User: What surface does this minibinder cover on its target, a glyoxalase family protein from Selenomonas artemidis?

Target sequence: MIQIRHAGIYVRDLLQMQTFYRQVFHMHVICDREELKNELRGVLTGTPDARILITKLITPQGKVSGYGDMVELLEVRSLTENKSSDDADHPTIPCNSITAAGTIHLCFAVDDLTETLSVLETYGGRILIPATVLDNGRSCAFAADPEGNILEIIE

Starting binder: SEELEELLERYRGLSREEIIEMVIEEVQRELKELGEDSPRDKAEARAVVEDWSEDMTDEEVVEHFDNLLKNPDFFDYLYEKIRSLRRRQ

Co-folded model of the target and the binder:
Amino acid sequence: MIQIRHAGIYVRDLLQMQTFYRQVFHMHVICDREELKNELRGVLTGTPDARILITKLITPQGKVSGYGDMVELLEVRSLTENKSSDDADHPTIPCNSITAAGTIHLCFAVDDLTETLSVLETYGGRILIPATVLDNGRSCAFAADPEGNILEIIE
Amino acid sequence: SEELEELLERYRGLSREEIIEMVIEEVQRELKELGEDSPRDKAEARAVVEDWSEDMTDEEVVEHFDNLLKNPDFFDYLYEKIRSLRRRQ
């Protein structure tokens, strides 16, 4: 059997980002800010002294089924504390990258799109395309999480 | 669905609490296969399953148990949570 088990998202602020996904999409925490201690740490970071903290989240439906429906948030920290991206006190998160080649997005199906979008804005998300009724009768919006990752949300 | 209706009929007559206890026992059985069958290990499994199932409907609890039995990877999610809670203490 083949399934999509999780989406992995590299983040700058693990606590803020996990709070967003927990509050907006009611996700359950499996692992909370655990350090990755296996062989992949050095390979994934390209440096042997970087640390990776991981929070694993699962949807309410994934908790019942056991067939994934997870988001994995990864924060890479340098042990030297020197980050190469140092020129921005206010990093610009691109809001118009929905169609850029190489971009991916997650789609969440929710029970109440209006409520989900309101909570999303409360926890640092941004609506990019407001709720729009599609030809099949479903409502759809595009949003960004607090770090600019594109979300499609449908009802 | 027809599959859900058949599943619910299979467990008709058992309470939600009885099904959750069956889930706990299955998780404890799998822990025992890993050598983790102390009273502390059993208590941790119980706490994790009770937390995991707290927000489930009665129908979802039945589905949860059935999926735990038929999906061999399901235990891994619960075990990751058990291990995560151990690290906090």
């Amino acid at each position: 059997m083949i399934q999509i088990r999780h989406a992995g998202i590299y983040v700058r602020d693990l606590l803020q980002m996990q709070t967003f996904y927990r509050q907006v999409f009611h996700m359950h925490v499996i692992c909370d800010r655990e350090e990755l201690k296996n062989e992949l740490r050095g390979v994934l970071t390209g440096t042997p002294d970087a640390r990776i903290l991981i929070t694993k989240l699962i949807t309410p439906q994934g908790k019942v089924s056991g067939y994934g429906d997870m988001v994995e948030l990864l924060e890479v920290r340098s042990l030297t504390e020197n980050k190469s991206s140092d020129d921005a006190d206010h990093p610009t998160i691109p809001c118009n990258s929905i169609t850029a080649a190489g971009t991916i997005h997650l789609c969440f199906a929710v029970d109440d799109l209006t409520e989900t979008l309101s909570v999303l804005e409360t926890y640092g998300g941004r609506i990019l395309i407001p709720a729009t009724v599609l030809d099949n009768g479903r409502s759809c919006a595009f949003a960004a999480d607090p770090e600019g990752n594109i979300l499609e949300i449908i009802e | 669905s027809e599959e859900l209706e058949e599943l619910l009929e299979r467990y008709r007559g058992l309470s939600r609490e009885e099904i959750i206890e069956m889930v706990i026992e299955e998780v404890q059985r799998e822990l025992k296969e890993l050598g983790e069958d102390s009273p502390r290990d059993k208590a941790e499994a119980r706490a994790v399953v009770e937390d995991w199932s707290e927000d489930m409907t009665d129908e979802e609890v039945v589905e949860h148990f059935d999926n735990l039995l038929k999906n061999p990877d399901f235990f891994d999610y619960l075990y990751e949570k058990i291990r995560s809670l151990r690290r906090r203490q």

Expert: It covers a patch of strands, including target Ile30 and Ile58, and a short helix and loop running from target Lys63 to Tyr67. Charged target residues such as Arg5, Asp32, Glu34 and Lys56 offer polar partners. All structures and outcomes here are computed, so each effect on binding is a prediction rather than a measurement.

User: What happens with binder tyrosine 77 to asparagine and serine 84 to aspartate?

Expert: Tyr77 lies against target Arg5, Ile58, Gly66 and Met70 and hydrogen-bonds to the backbone of Gly66 and Gly68. Ser84 touches target Cys31. The predicted loss is large, and the candidate has no reliable placement. This pair alone cannot show which edit is responsible.

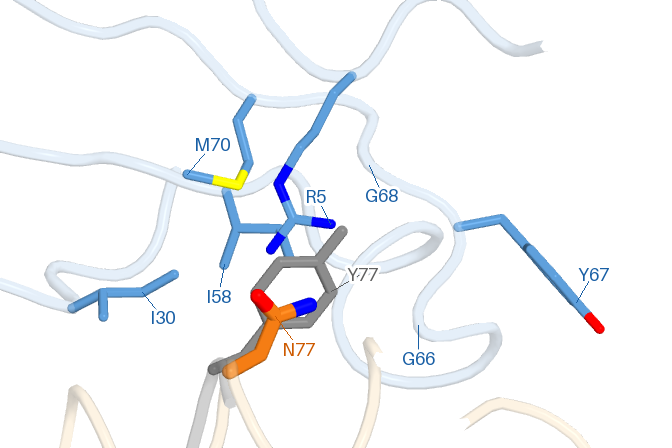
Tyrosine 77 to asparagine is overlaid on the earlier pose near target Arg5, Ile58 and Gly66, with the old side chain gray, the new one orange and target residues blue. Throughout, dashed lines are the polar contacts of just the one model drawn; the discussion ignores those that don't recur across predictions.

User: And tyrosine 77 to asparagine alone?

Expert: Removing that same ring again makes predicted affinity fall steeply. No dependable pose emerges, suggesting that the starting design relies on the tyrosine's broad packing and backbone bonds.

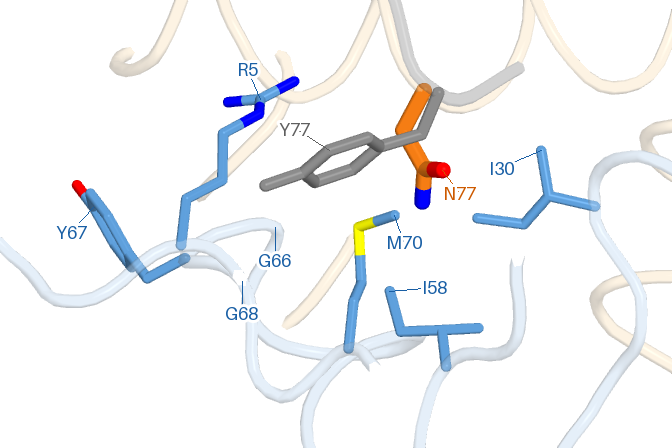
Tyrosine 77 to asparagine is overlaid on the earlier pose beside target Ile58, Gly68 and Met70.

User: What about asparagine 71 to serine with aspartate 73 to alanine?

Expert: Asn71, in a binder loop, bonds to the target's Gly66 backbone and rests against Tyr67, while Asp73 grazes target Arg5. This candidate is far inferior by the score, and its placement is uncertain. Serine may be too short to keep the bond, though either edit could be responsible.

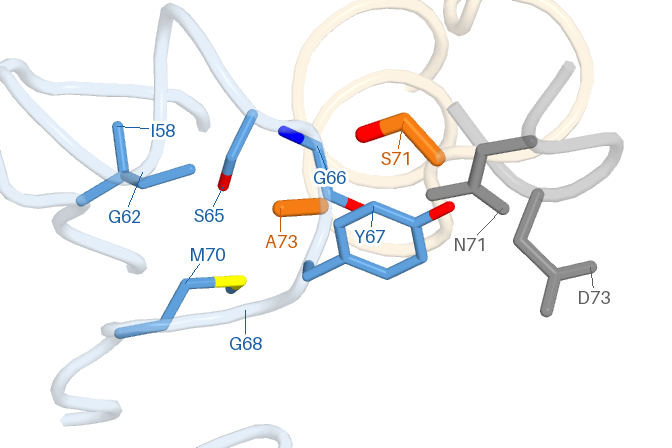
Asparagine 71 to serine and aspartate 73 to alanine are overlaid on the earlier pose near target Gly66 and Tyr67.

User: How does glutamate 63 to aspartate fare?

Expert: Binder Glu63, in helix 4, only brushes target Val64. Predicted affinity falls sharply, with no trustworthy pose. The contacts do not explain this.

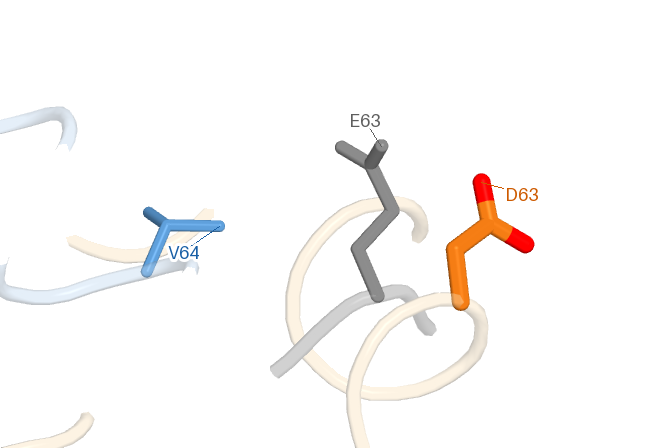
Glutamate 63 to aspartate is shown beside target Val64.

User: And asparagine 67 to tryptophan with lysine 70 to tyrosine?

Expert: In binder helix 4, Asn67 bonds to the target's Val64 backbone and touches Ser65, and Lys70 skims target Tyr67. The result is a large predicted loss, without a settled pose. Losing the bond or crowding the site with two rings could account for it.

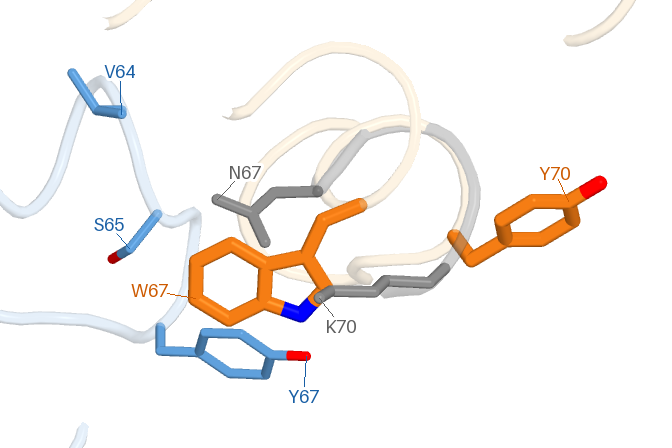
Asparagine 67 to tryptophan and lysine 70 to tyrosine are overlaid on the earlier pose near target Val64, Ser65 and Tyr67.

User: What about serine 84 to valine with arginine 88 to histidine?

Expert: In binder helix 5, Ser84 meets target Cys31, and Arg88 forms a salt bridge with target Asp32. By the score, the candidate is much inferior, and it cannot be placed reliably. Histidine, shorter and mostly neutral, probably gives up the bridge, but valine may contribute too.

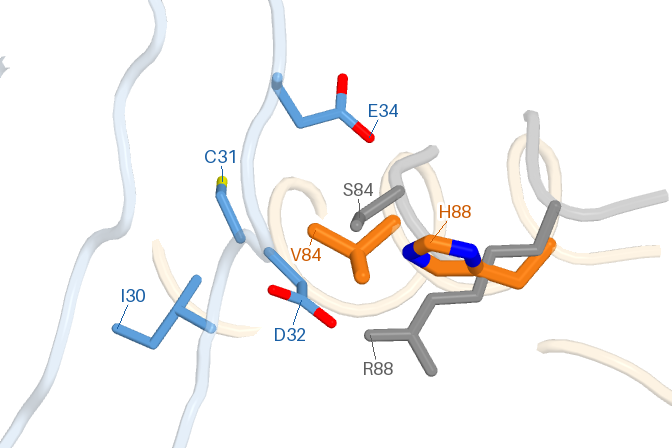
Serine 84 to valine and arginine 88 to histidine are overlaid on the earlier pose near target Cys31 and Asp32.

User: And lysine 70 to proline with serine 84 to threonine?

Expert: Lys70 has just its glancing contact with target Tyr67, and Ser84 sits against target Cys31. Predicted affinity falls a long way, so the start remains the best design so far. The pose is unresolved. Proline may disrupt helix 4, and branched threonine may suit helix 5 poorly.

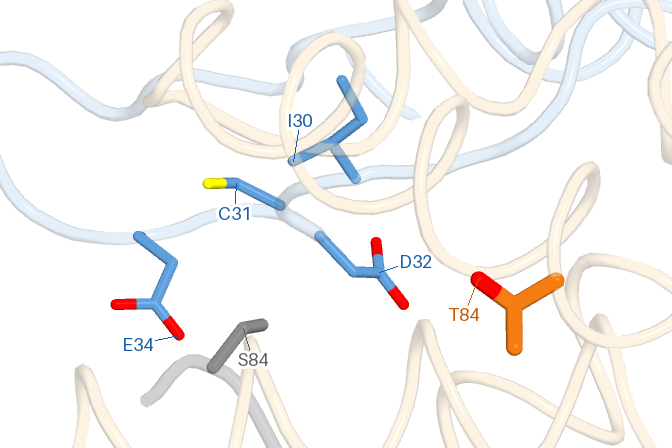
Serine 84 to threonine is overlaid on the earlier pose near target Cys31 and Asp32.

User: What comes of histidine 64 to phenylalanine with glutamate 80 to isoleucine?

Expert: His64 lightly touches target Lys63 and Val64, and Glu80 makes a salt bridge with target Lys56. This is a predicted gain, and both edits carry forward. Phe64 still makes only light contact, Ile80 packs against target Ile30, and binder Asp76 gains a salt bridge with target Arg5. The hydrophobic pairing may outweigh the lost Lys56 bridge, but neither edit is tested alone.

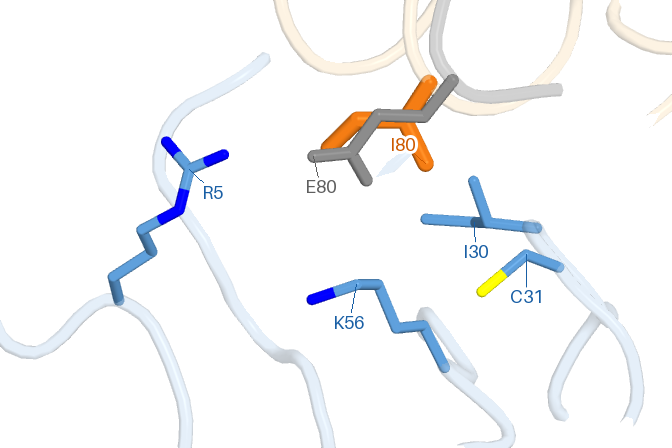
Glutamate 80 to isoleucine is shown with target Ile30 and Lys56.

User: On that design, what does tryptophan 52 to phenylalanine do?

Expert: Trp52, in binder helix 3, lies against target Ile30 and Lys63, bonding to Lys63 through its own backbone and also to that residue's backbone. Predicted affinity falls. Phe52 keeps the packing and adds target His28, which binder Asp51 now bonds to, but the bond to the Lys63 backbone disappears. The likely cause is that phenylalanine lacks tryptophan's ring NH donor.

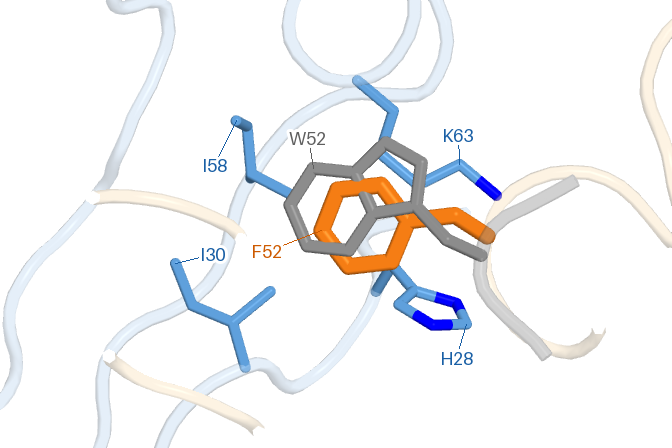
Tryptophan 52 to phenylalanine is shown with target His28, Ile30 and Lys63.

User: What about serine 84 to aspartate by itself?

Expert: Here Ser84 touches target Cys31 and bonds to target Glu34. The candidate is superior by the score and becomes the best design so far. Asp84 keeps the Cys31 contact, and both it and binder Arg87 now bond to the target's Asp32 backbone. These bonds probably secure helix 5 better than serine's did.

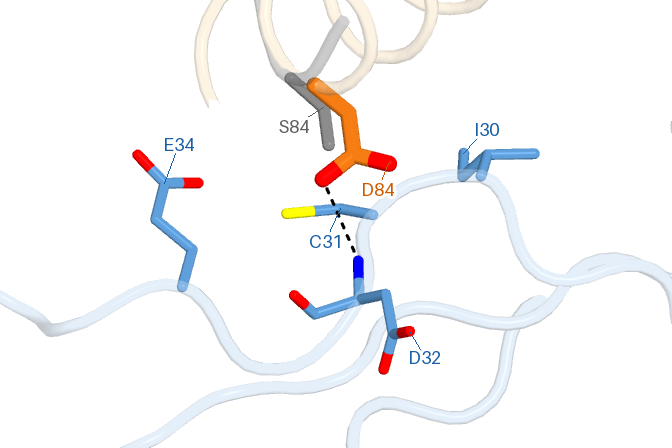
Serine 84 to aspartate is shown with target Cys31, Asp32 and Glu34.

User: With Asp84 in the binder, how does tryptophan 52 to phenylalanine fare?

Expert: Trp52 has the same contacts with target Ile30 and Lys63, and replacing it brings another predicted loss. Packing survives while the bond to the Lys63 backbone goes, again pointing to the ring NH.

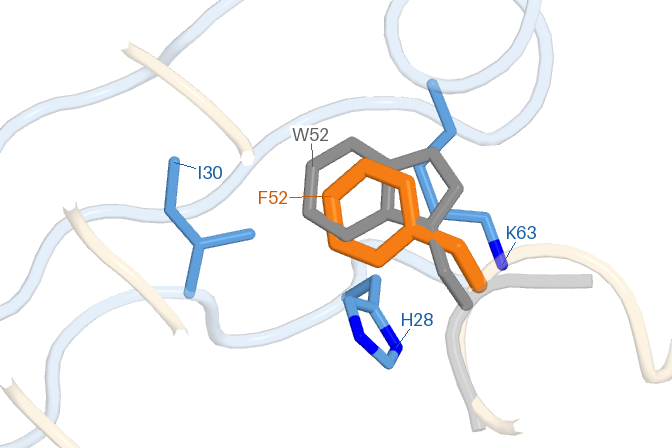
Tryptophan 52 to phenylalanine appears beside target Ile30 and Lys63.

User: And aspartate 84 to methionine?

Expert: Asp84 contacts target Cys31 and bonds to the Asp32 backbone. Methionine is inferior by the score. It packs against both residues, and binder Asp73 gains a salt bridge with target Arg5, but binder positions 84 and 87 lose their bonds to the Asp32 backbone. The added contacts apparently cannot replace them.

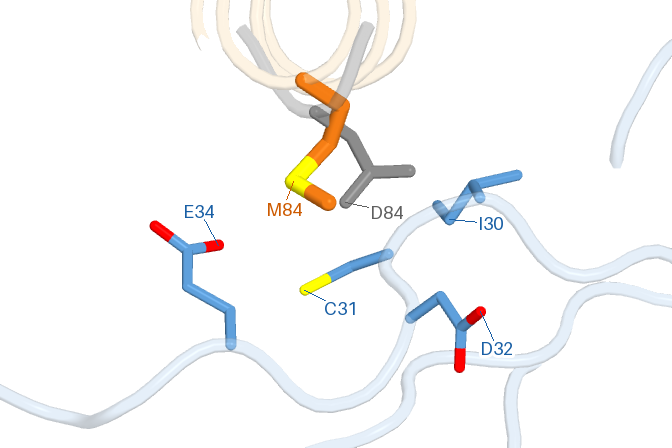
Aspartate 84 to methionine is shown with target Cys31 and Asp32.

User: What about phenylalanine 74 to leucine with tyrosine 77 to asparagine?

Expert: Phe74 covers target Val64, Ser65 and Gly66. Tyr77 now meets target Arg5, Ile58 and Gly66 and bonds to the Gly68 backbone. Predicted affinity rises, and both edits are kept. Leu74 touches only target Gly66, and Asn77 bonds to target Arg5. Elsewhere, binder Phe64 settles against target Val64, Asn71 adds a bond to the target's Ser65 backbone, and Asp73 bonds to target Gln3.

Smaller side chains may let their neighbors sit closer. Asn77 causes a large predicted loss in the starting design, so its effect seems to depend on context, whether Leu74, the previously kept edits or both.

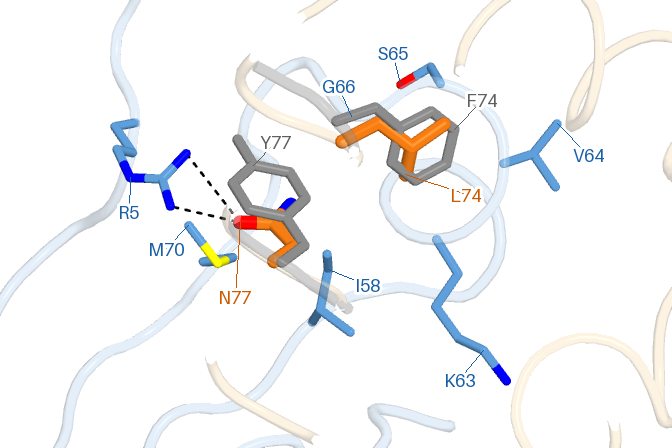
Phenylalanine 74 to leucine and tyrosine 77 to asparagine are shown with target Arg5, Val64 and Gly66.

User: What does leucine 74 to methionine do?

Expert: Leu74 rests on target Gly66. Predicted affinity is essentially unchanged, and leucine stays. Met74 also reaches target Val64 and Ser65, but binder Phe64 loses its packing against Val64, so the effects may cancel.

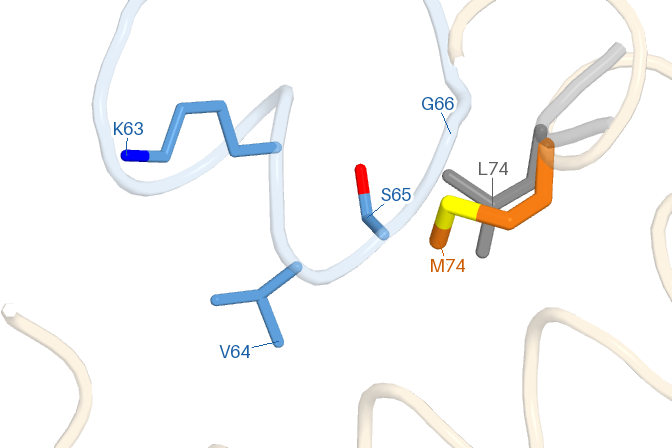
Leucine 74 to methionine is shown with target Val64, Ser65 and Gly66.

User: And arginine 87 to serine?

Expert: Arg87 bonds to the target's Asp32 backbone and lies along Glu34. A large predicted loss follows, with no credible pose. Serine is probably too short to reach either partner.

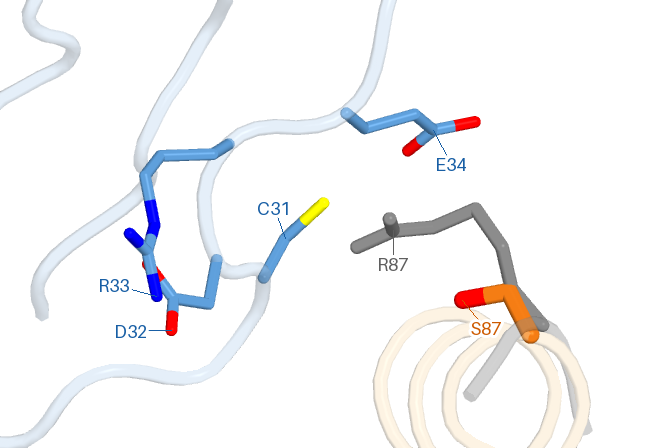
Arginine 87 to serine is overlaid on the earlier pose near target Asp32 and Glu34.

User: Which design is best overall, and what does this target want from a binder?

Expert: The best carries histidine 64 to phenylalanine, phenylalanine 74 to leucine, tyrosine 77 to asparagine, glutamate 80 to isoleucine and serine 84 to aspartate. It is far superior to the start by the score, with a confidently modeled interface.

Final binder: SEELEELLERYRGLSREEIIEMVIEEVQRELKELGEDSPRDKAEARAVVEDWSEDMTDEEVVEFFDNLLKNPDLFDNLYIKIRDLRRRQ

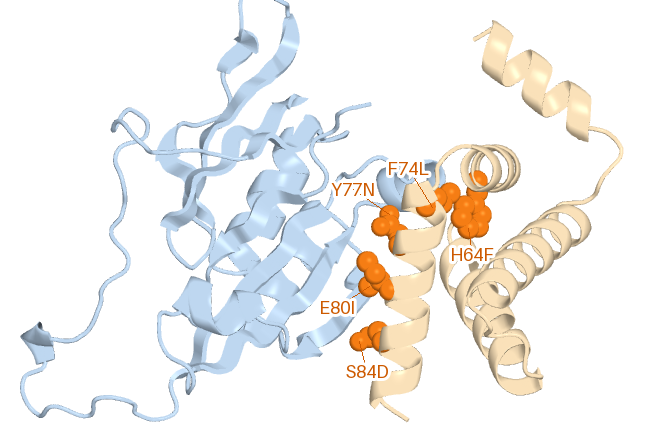
The whole final complex shows the target in pale blue and the binder in pale orange, with side chains that differ from the start as orange spheres.

The predictions favor hydrophobic packing combined with hydrogen bonds to the target's backbone. Binder Trp52 and Ile80 cover target Ile30, while Met56 and Phe64 cover target Val64. Binder Asn67 and Asn71 bond to the backbone from target Val64 to Gly66, Lys81 to that of target Val29, and Asp84 and Arg87 to that of target Asp32. Binder Asp55, Asp73 and Arg88 pair with the charges of target Lys63, Arg5 and Asp32, respectively.

At binder position 74, leucine and methionine serve about equally. Position 77 favors tyrosine in the starting design and accepts asparagine in the edited one. The predictions argue against phenylalanine at binder position 52, aspartate at 63, methionine at 84 and serine at 87. They also disfavor the candidates that replace binder Asn67, Asn71 or Arg88 or put proline in helix 4, although those edits appear only in pairs.